Optimizing a helical minibinder against a DUF2203 family protein, one design at a time

The target is a DUF2203 family protein from Nitrospirales, and the sequence shown may be a single domain of it. The binding site poses a mixed chemical problem. Its helices offer greasy side chains, among them I33, V34, I60, L63, I66 and I70, with V80 and L83 close by. Charged residues sit among them: R37, K41 and K81 are positive, while E64 and D71 are negative. A good binder has to cover the greasy surface and also answer those charges.

Target sequence: MEERRFFTIAEASSVIPVLEEHFEKIRKEQVVIVSDRDEIKKASSKADLGGGSTCGSRYIQALEQISHHIDQIHEDGVVVKDLETGLCDFPHMMDGRLVYLCWKLGEPDIRWWHETDAGFAGRQPLRNEQGEDR

The starting binder has 70 residues and meets the target mostly through its helices 1 and 3. In helix 1, L11, V14, F21 and I25 supply greasy contacts, while R10 and K17 form salt bridges with target E64 and D71. In helix 3, L59, L62 and L66 cover more of the greasy surface, and D67 pairs with target R37.

Starting binder: SNEDEAEEKRLRRVFKKLLKFMLRIYESNGDGNSEKFRKVKKYQKEFDNGEVDDLEALLEKLAEILDIMM

Co-folded model of the target and the binder:
Amino acid sequence: MEERRFFTIAEASSVIPVLEEHFEKIRKEQVVIVSDRDEIKKASSKADLGGGSTCGSRYIQALEQISHHIDQIHEDGVVVKDLETGLCDFPHMMDGRLVYLCWKLGEPDIRWWHETDAGFAGRQPLRNEQGEDR
Amino acid sequence: SNEDEAEEKRLRRVFKKLLKFMLRIYESNGDGNSEKFRKVKKYQKEFDNGEVDDLEALLEKLAEILDIMM
Repeated sequence: MEERRFFTIAEASSVIPVLEEHFEKIRKEQVVIVSDRDEIKKASSKADLGGGSTCGSRYIQALEQISHHIDQIHEDGVVVKDLETGLCDFPHMMDGRLVYLCWKLGEPDIRWWHETDAGFAGRQPLRNEQGEDR
Repeated sequence: SNEDEAEEKRLRRVFKKLLKFMLRIYESNGDGNSEKFRKVKKYQKEFDNGEVDDLEALLEKLAEILDIMM
């Protein structure tokens, strides 16, 4: 019942600095991978990259670090939807139903939500998530 | 060599994790990125069937996966 983590807007907002730190580390490792990518492609055609190459070890470590940070984000209950843009969804209960609060790396706070089947393109501004009386 | 085998084992583990991660993203997004989904699914099938059977093949496929991911 309550075992799946659901975020209030405040809880999701409080996690943003942690997510930013994870993505910062992921981006640093992506730079390593990009800078070595052509060299790895050339080495693989020569079949000599894995034979104790320092480049190969650094490449493997970078990939392992990226995987680790993604796992850490997921352990917090946050869903990474797109690694390139840093798009994240937070499970949220709105009037008794599951929706996603939506945040993308670079956005200053939690301002958007969407239905579970809508995604980023269908996100809507947060107006009154507690269901104010009319 | 033993170092080569150890490195290959680490790469296979990471490759499998990244494929699984990417497939979960694409499946949760529905029909978005359908072409990328098919490509990643194809790579998973090739990996599972043993068609990525040496370090050179593994590194080549890993580079292709990273181009998709990034």

Both the structures and the outcomes below are computed, not measured in a laboratory. Each design alters the template, meaning the best design so far, and replaces it only if the prediction improves. In the notation, L62V means that leucine 62 becomes valine. Try to guess each result before reading on.

1. The first design makes the change L62V in helix 3. Computed binding goes up by a large margin, so V62 enters the template. In the starting binder, L62 rests against target Y59 and L63; the shorter V62 keeps Y59 and gives up L63. The contacts alone don't explain so large a gain from a smaller side chain.

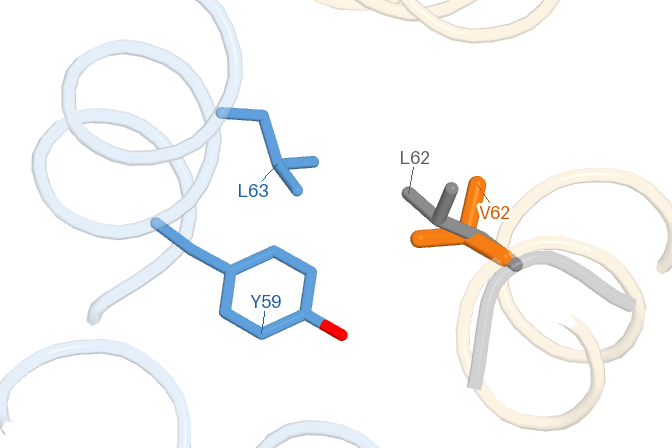
L62V beside target Y59 and L63, with the old side chain in gray, the new one in orange and the target's residues in blue. These views use one predicted model apiece and draw its polar contacts as dashes; the text follows the consensus of the predictions, so the two can differ.

2. This design makes two changes in helix 1, L11Q and L18F. Predicted affinity falls, and the template stays as it was. Q11 still touches target I60, as L11 did, and F18 reaches target L63 and I66, where L18 hardly made contact. Meanwhile E7 and R10 lose their contacts with I60. Polar glutamine is probably a poorer partner than leucine for greasy I60, but the two changes came together and can't be separated.

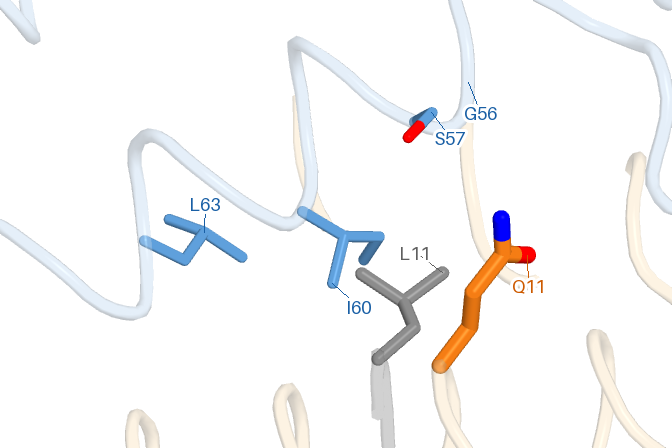
L11Q near target G56, S57, I60 and L63.

3. Here the change is V14T, in the middle of helix 1. It is predicted to weaken binding severely, and the template keeps V14. The valine lies against target L63 and E64; the threonine holds on to L63 only. The two side chains are similar in size, so the likely cost is threonine's polar group facing a greasy neighbor.

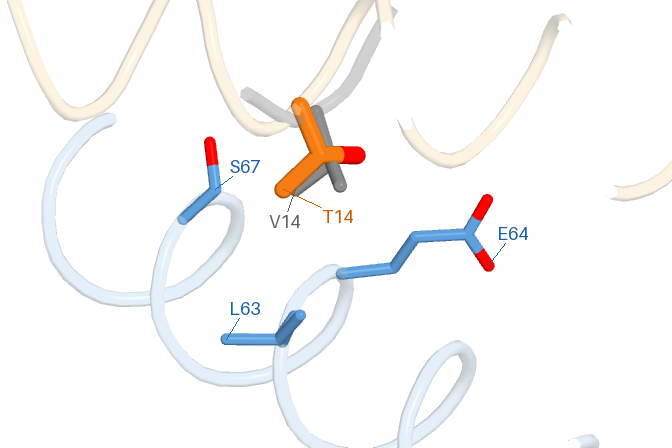
V14T near target L63, E64 and S67.

4. This design pairs R10Y in helix 1 with M69R in helix 3. The modelled interface deteriorates badly, and neither change is kept. Y10 still touches target I60 and hydrogen-bonds to E64, but the salt bridge that R10 made with E64 is gone. R69 trades M69's contact with target L83 for a salt bridge with E84. The whole binder also shifts on the target, so the loss can't be pinned on either residue.

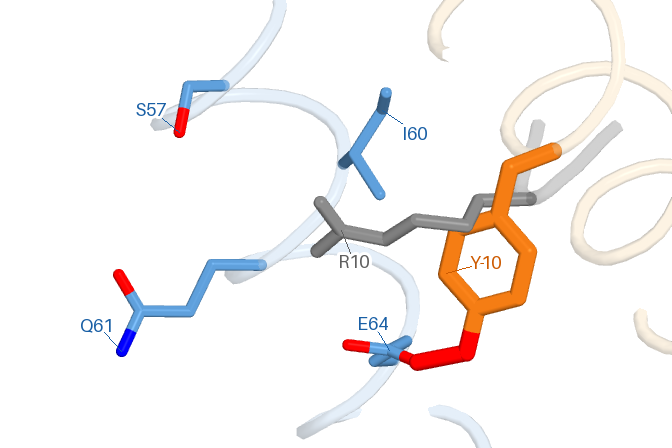
R10Y near target S57, I60, Q61 and E64.

5. Two changes are made here: I25D in helix 1 and V62L in helix 3, the second restoring the original leucine. Computed binding drops steeply, and the template is unchanged. I25 touches target V80 and K81, whereas D25 touches only K81. L62 swaps target Y59 for L63, and M69 loses L83. A charged aspartate is probably a poor match for greasy V80, though the return to leucine may share the blame.

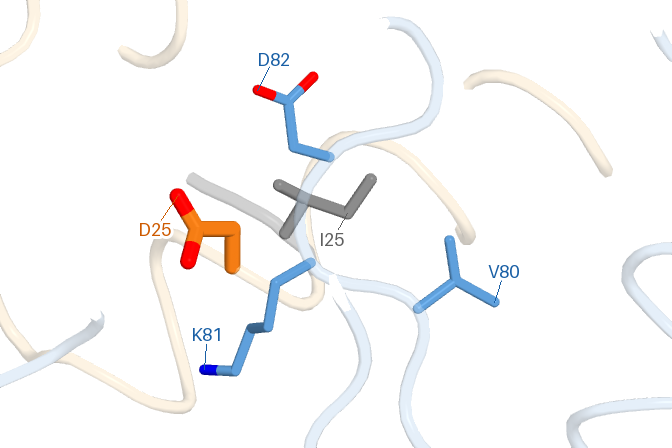
I25D near target V80, K81 and D82.

6. The change is S28A, near the end of helix 1. Predicted affinity stays about level, so the template is not replaced. S28 makes little contact with target K81, while A28 lies against it, and the backbone of A28 hydrogen-bonds to it. Elsewhere, L59 loses its contact with target L49. The new contacts bring no clear predicted benefit.

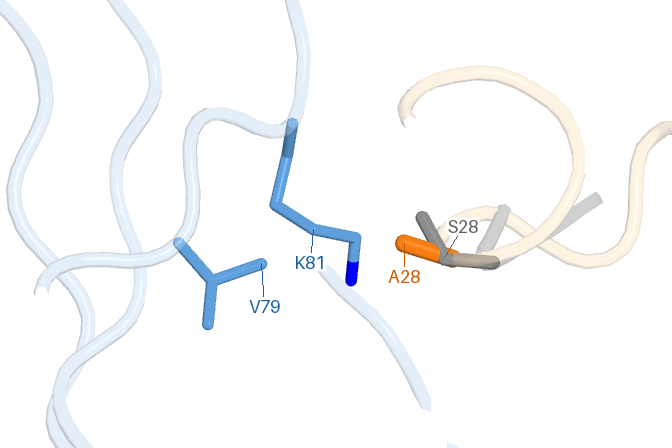
S28A near target V79 and K81.

7. This design makes the change K17P in helix 1. It is predicted to weaken binding greatly, and K17 remains in the template. K17 forms a salt bridge with target D71; P17 has no lasting contact with the target. L59 and L66 also lose contacts, with target L49 and L63. Proline fits poorly inside a helix, so damage to helix 1 may matter as much as the lost charge pair.

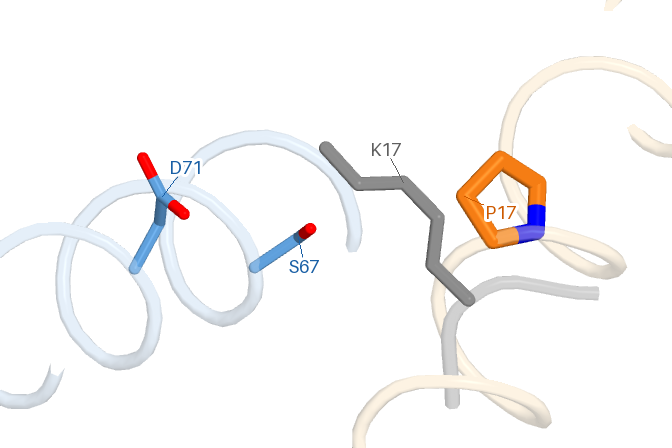
K17P near target S67 and D71.

8. Two neighboring changes in helix 1 are made together, E7T and R10K. The modelled interface becomes much worse, and the template stands. T7 keeps E7's contact with target I60. K10 also stays on I60, but it loses R10's salt bridge with target E64. That lost charge pair is the most visible difference and a plausible cause, although the design doesn't test R10K by itself.

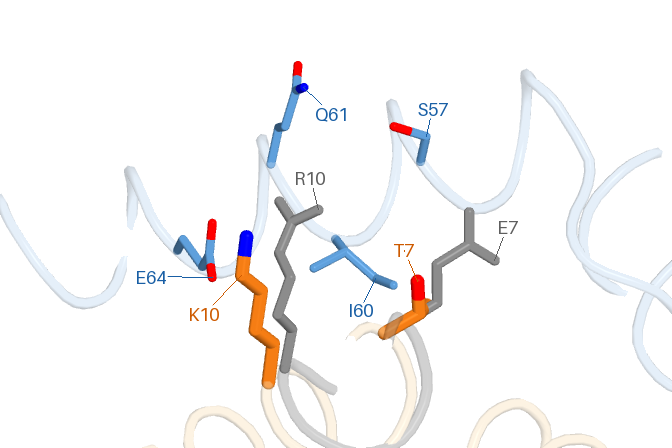
E7T and R10K near target S57, I60, Q61 and E64.

9. This design combines S28A in helix 1 with L66V in helix 3. Computed binding goes up clearly, and both changes enter the template. A28 again lies against target K81 and hydrogen-bonds to it through its backbone. L66 touches target I33, Y59 and L63, while V66 keeps only L63. S28A made little difference alone in design 6, which points toward L66V or the combination, but L66V is not tested alone. The contacts don't show why a smaller side chain would help.

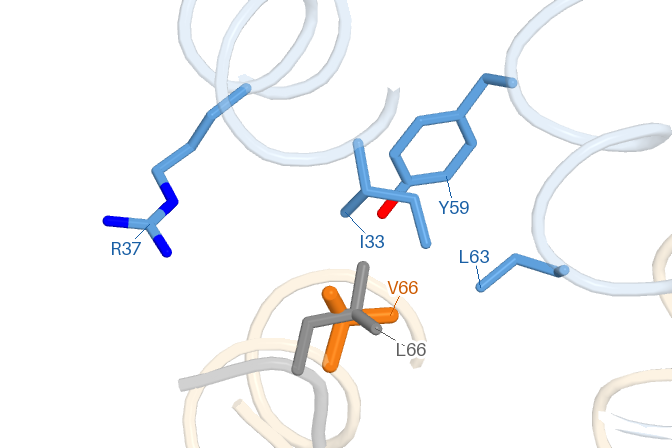
L66V near target I33, R37, Y59 and L63.

10. The change is E7I, near the start of helix 1. Predicted affinity barely moves, and E7 stays in the template. E7 touches target S57; I7 turns to the greasier L49 and I60. Away from the change, L55 loses its contact with target D48. The extra greasy contact earns no visible predicted gain.

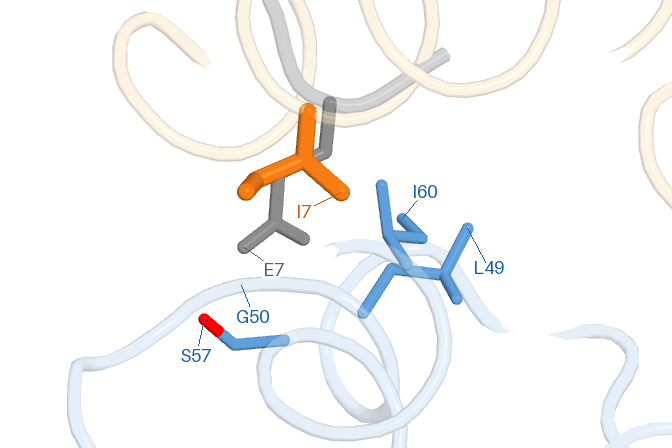
E7I near target L49, G50, S57 and I60.

11. Here the change is L59F in helix 3. The modelled interface is neither clearly better nor clearly worse, so the template keeps L59. The leucine sits against target A43, S44 and L49, and the larger phenylalanine reaches I40, L49, Y59 and I60. Other contacts come and go: E7 regains target I60, while L18 loses L63 and I25 loses V80. These gains and losses may roughly cancel.

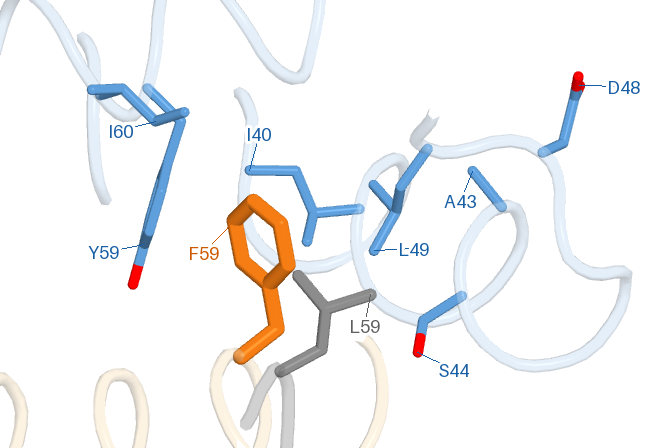
L59F near target I40, A43, S44, D48, L49, Y59 and I60.

12. This design makes the change D4N, close to the start of helix 1. Computed binding holds steady, and D4 is retained. D4 makes only slight contact with target L49, whereas the side chain of N4 hydrogen-bonds to the backbone of L49. One added hydrogen bond at this position does not register as a predicted improvement.

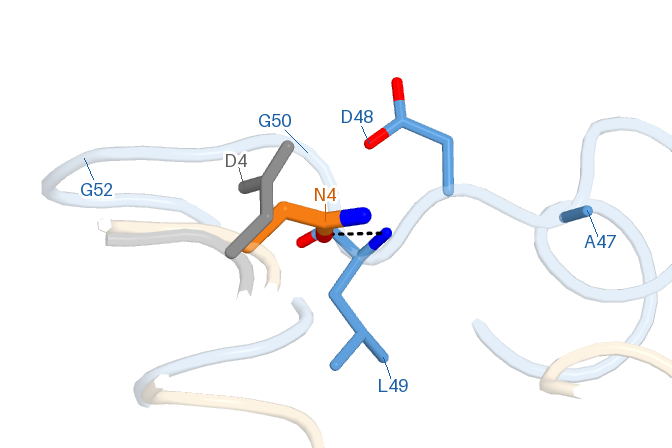
D4N near target A47, D48, L49, G50 and G52.

13. The change is L11F in helix 1. It is predicted to weaken binding, and L11 stays. L11 touches target I60; F11 touches I60 as well as L49 and Y59. Even so, L18 loses its contact with target L63, and I25 loses V80. The larger ring may disturb its neighbors, which would offset its own wider contact.

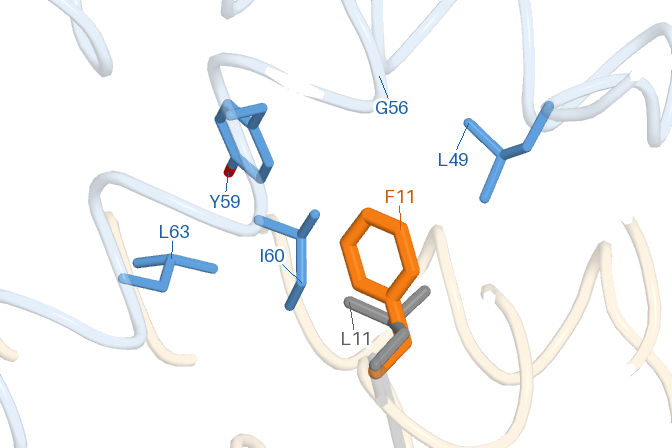
L11F near target L49, G56, Y59, I60 and L63.

14. Here the change is F21V in helix 1. Predicted affinity rises clearly, and V21 joins the template. F21 spans target I70, H74, V80 and L83, while V21 touches only I70 and D71. Around it, K17 gains contacts with target S67 and D71, and I25 gains I70. The smaller side chain may leave its neighbors room to settle against the target, though L18 and V66 both lose contact with L63.

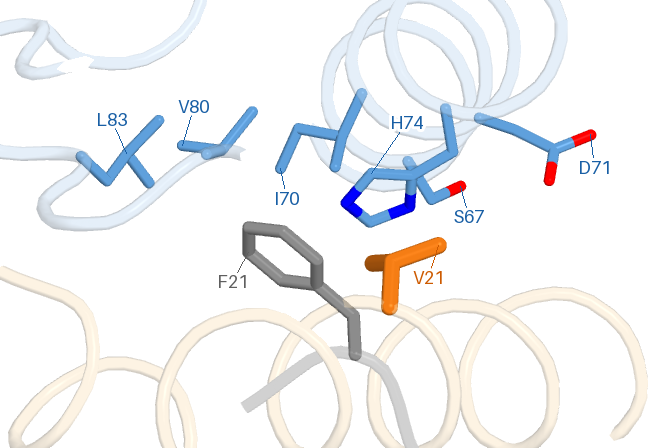
F21V near target S67, I70, D71, H74, V80 and L83.

15. This design makes two changes in helix 1, V14T and K17A. Computed binding is nearly the same, and the template is kept. T14 now holds both of V14's contacts, target L63 and E64, unlike in design 3. A17 loses K17's salt bridge with target D71 and makes only faint contact with S67. Neither loss of chemistry shows a clear predicted cost here, but one change could be masking the other.

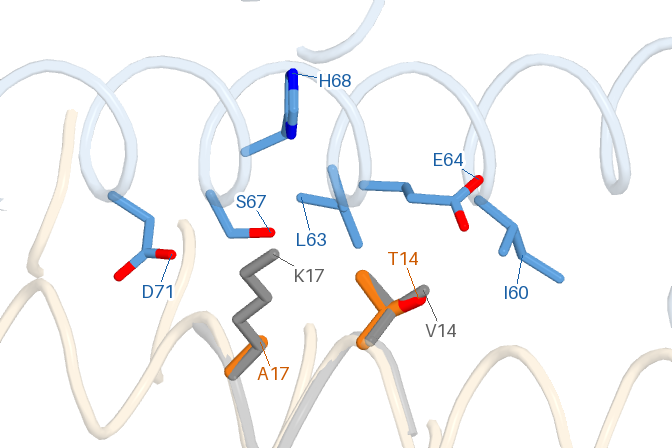
V14T and K17A near target I60, L63, E64, S67, H68 and D71.

16. The change is E56N, in helix 3. It is predicted to make almost no difference, and E56 remains. E56 comes only loosely near target S44, and N56 is just as loose near S44 and A47. A residue with so little contact has little to lose when its charge is removed.

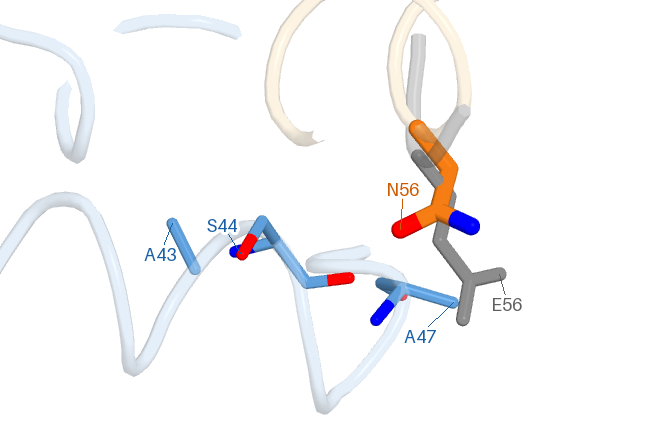
E56N near target A43, S44 and A47.

17. This design makes the change L11R in helix 1. The modelled interface deteriorates, and L11 is kept. R11 still touches target I60, and V14 gains a contact there, but R10 loses its own contact with I60. A positive charge is probably a poor substitute for leucine against a greasy isoleucine.

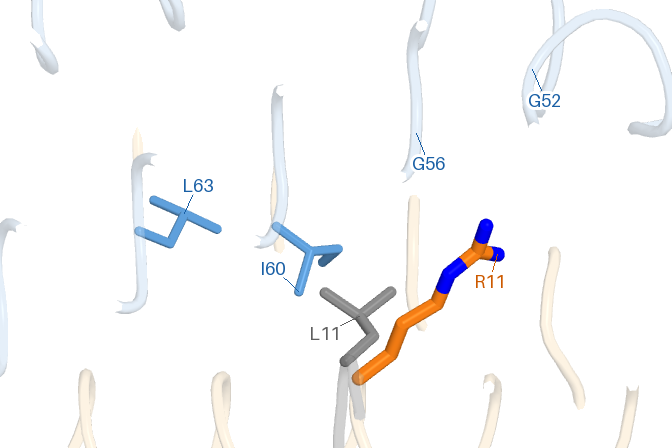
L11R near target G52, G56, I60 and L63.

18. Two changes are made together, E7D in helix 1 and L59Q in helix 3. Predicted affinity is essentially unchanged, so the template stays as it is. D7 makes only slight contact with target I60, much as E7 did with S57 and I60. L59's contact with target S44 gives way to a hydrogen bond from Q59 to T54 and a contact with C55. The edge of helix 3 seems to accept either kind of contact.

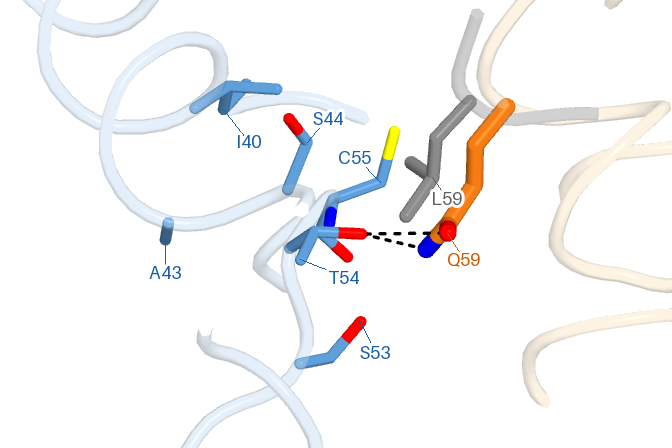
L59Q near target I40, A43, S44, S53, T54 and C55.

19. This design makes two changes in helix 1, V14I and I25T. Computed binding falls sharply, and neither change is carried forward. I14 keeps target L63 and E64 and adds I60. T25 keeps V80 and hydrogen-bonds to H74, but it loses I70, and N29 loses its side-chain hydrogen bond to the backbone of K81. Replacing greasy isoleucine with polar threonine is a plausible cause, though V14I is not tested separately.

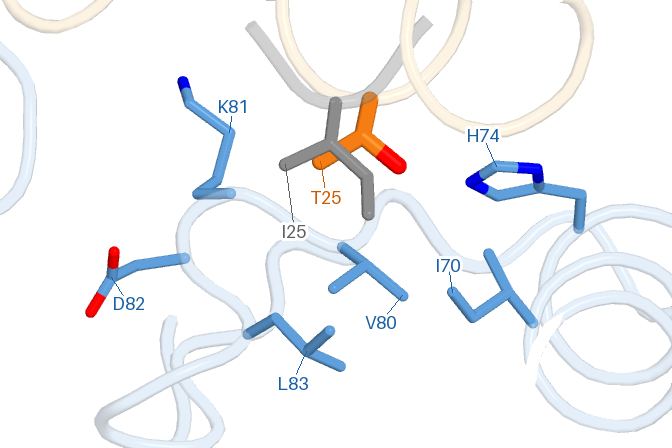
I25T near target I70, H74, V80, K81, D82 and L83.

The best design overall is therefore the one from paragraph 14. It carries four changes from the starting binder, L62V, S28A, L66V and F21V, and its predicted binding is far stronger than the start's.

Final binder: SNEDEAEEKRLRRVFKKLLKVMLRIYEANGDGNSEKFRKVKKYQKEFDNGEVDDLEALLEKVAEIVDIMM

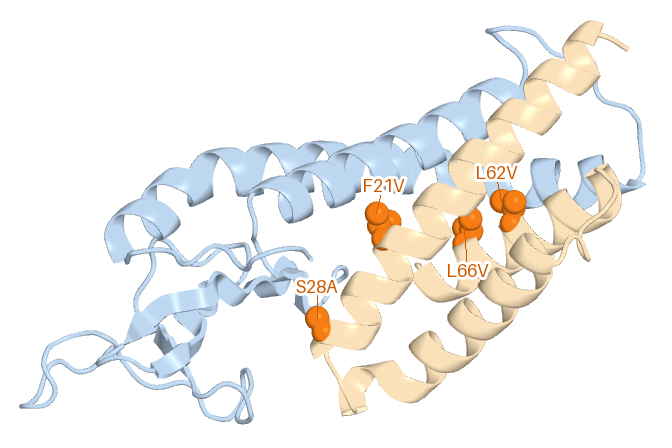
The whole final complex, with the target in pale blue, the binder in pale orange and the side chains that differ from the start as orange spheres.

What does this target want from a binder? The predictions favor a greasy stripe along helix 1, bordered by charge. Position 11 gives the most consistent lesson: leucine outperforms phenylalanine and arginine, and glutamine also does worse in a paired design. Position 25 appears to need a greasy side chain against target I70 and V80, since aspartate and threonine both accompany large losses, each alongside another change. At position 21, valine is preferred to phenylalanine. Valine is a sound choice at position 14, but threonine's effect depends on the design around it.

In helix 3, compact valines are favored at positions 62 and 66 against target Y59 and I33, although the case for V66 rests on a paired change. Bigger is not automatically better at this site.

Among the charges, the predictions favor keeping R10, which pairs with target E64; both designs that replace it do much worse, though each also alters another residue. K17 pairs with target D71, yet alanine is tolerated there alongside V14T, so the clearer warning is against proline. D67 pairs with target R37 and K41 in the final design, but no change tests it.

Positions 4, 7, 56 and 59 look tolerant, and added contacts there bring no clear predicted gain. The things to avoid are polar or charged side chains at positions 11 and 25, proline within helix 1, and the assumption that more contacts must mean stronger binding.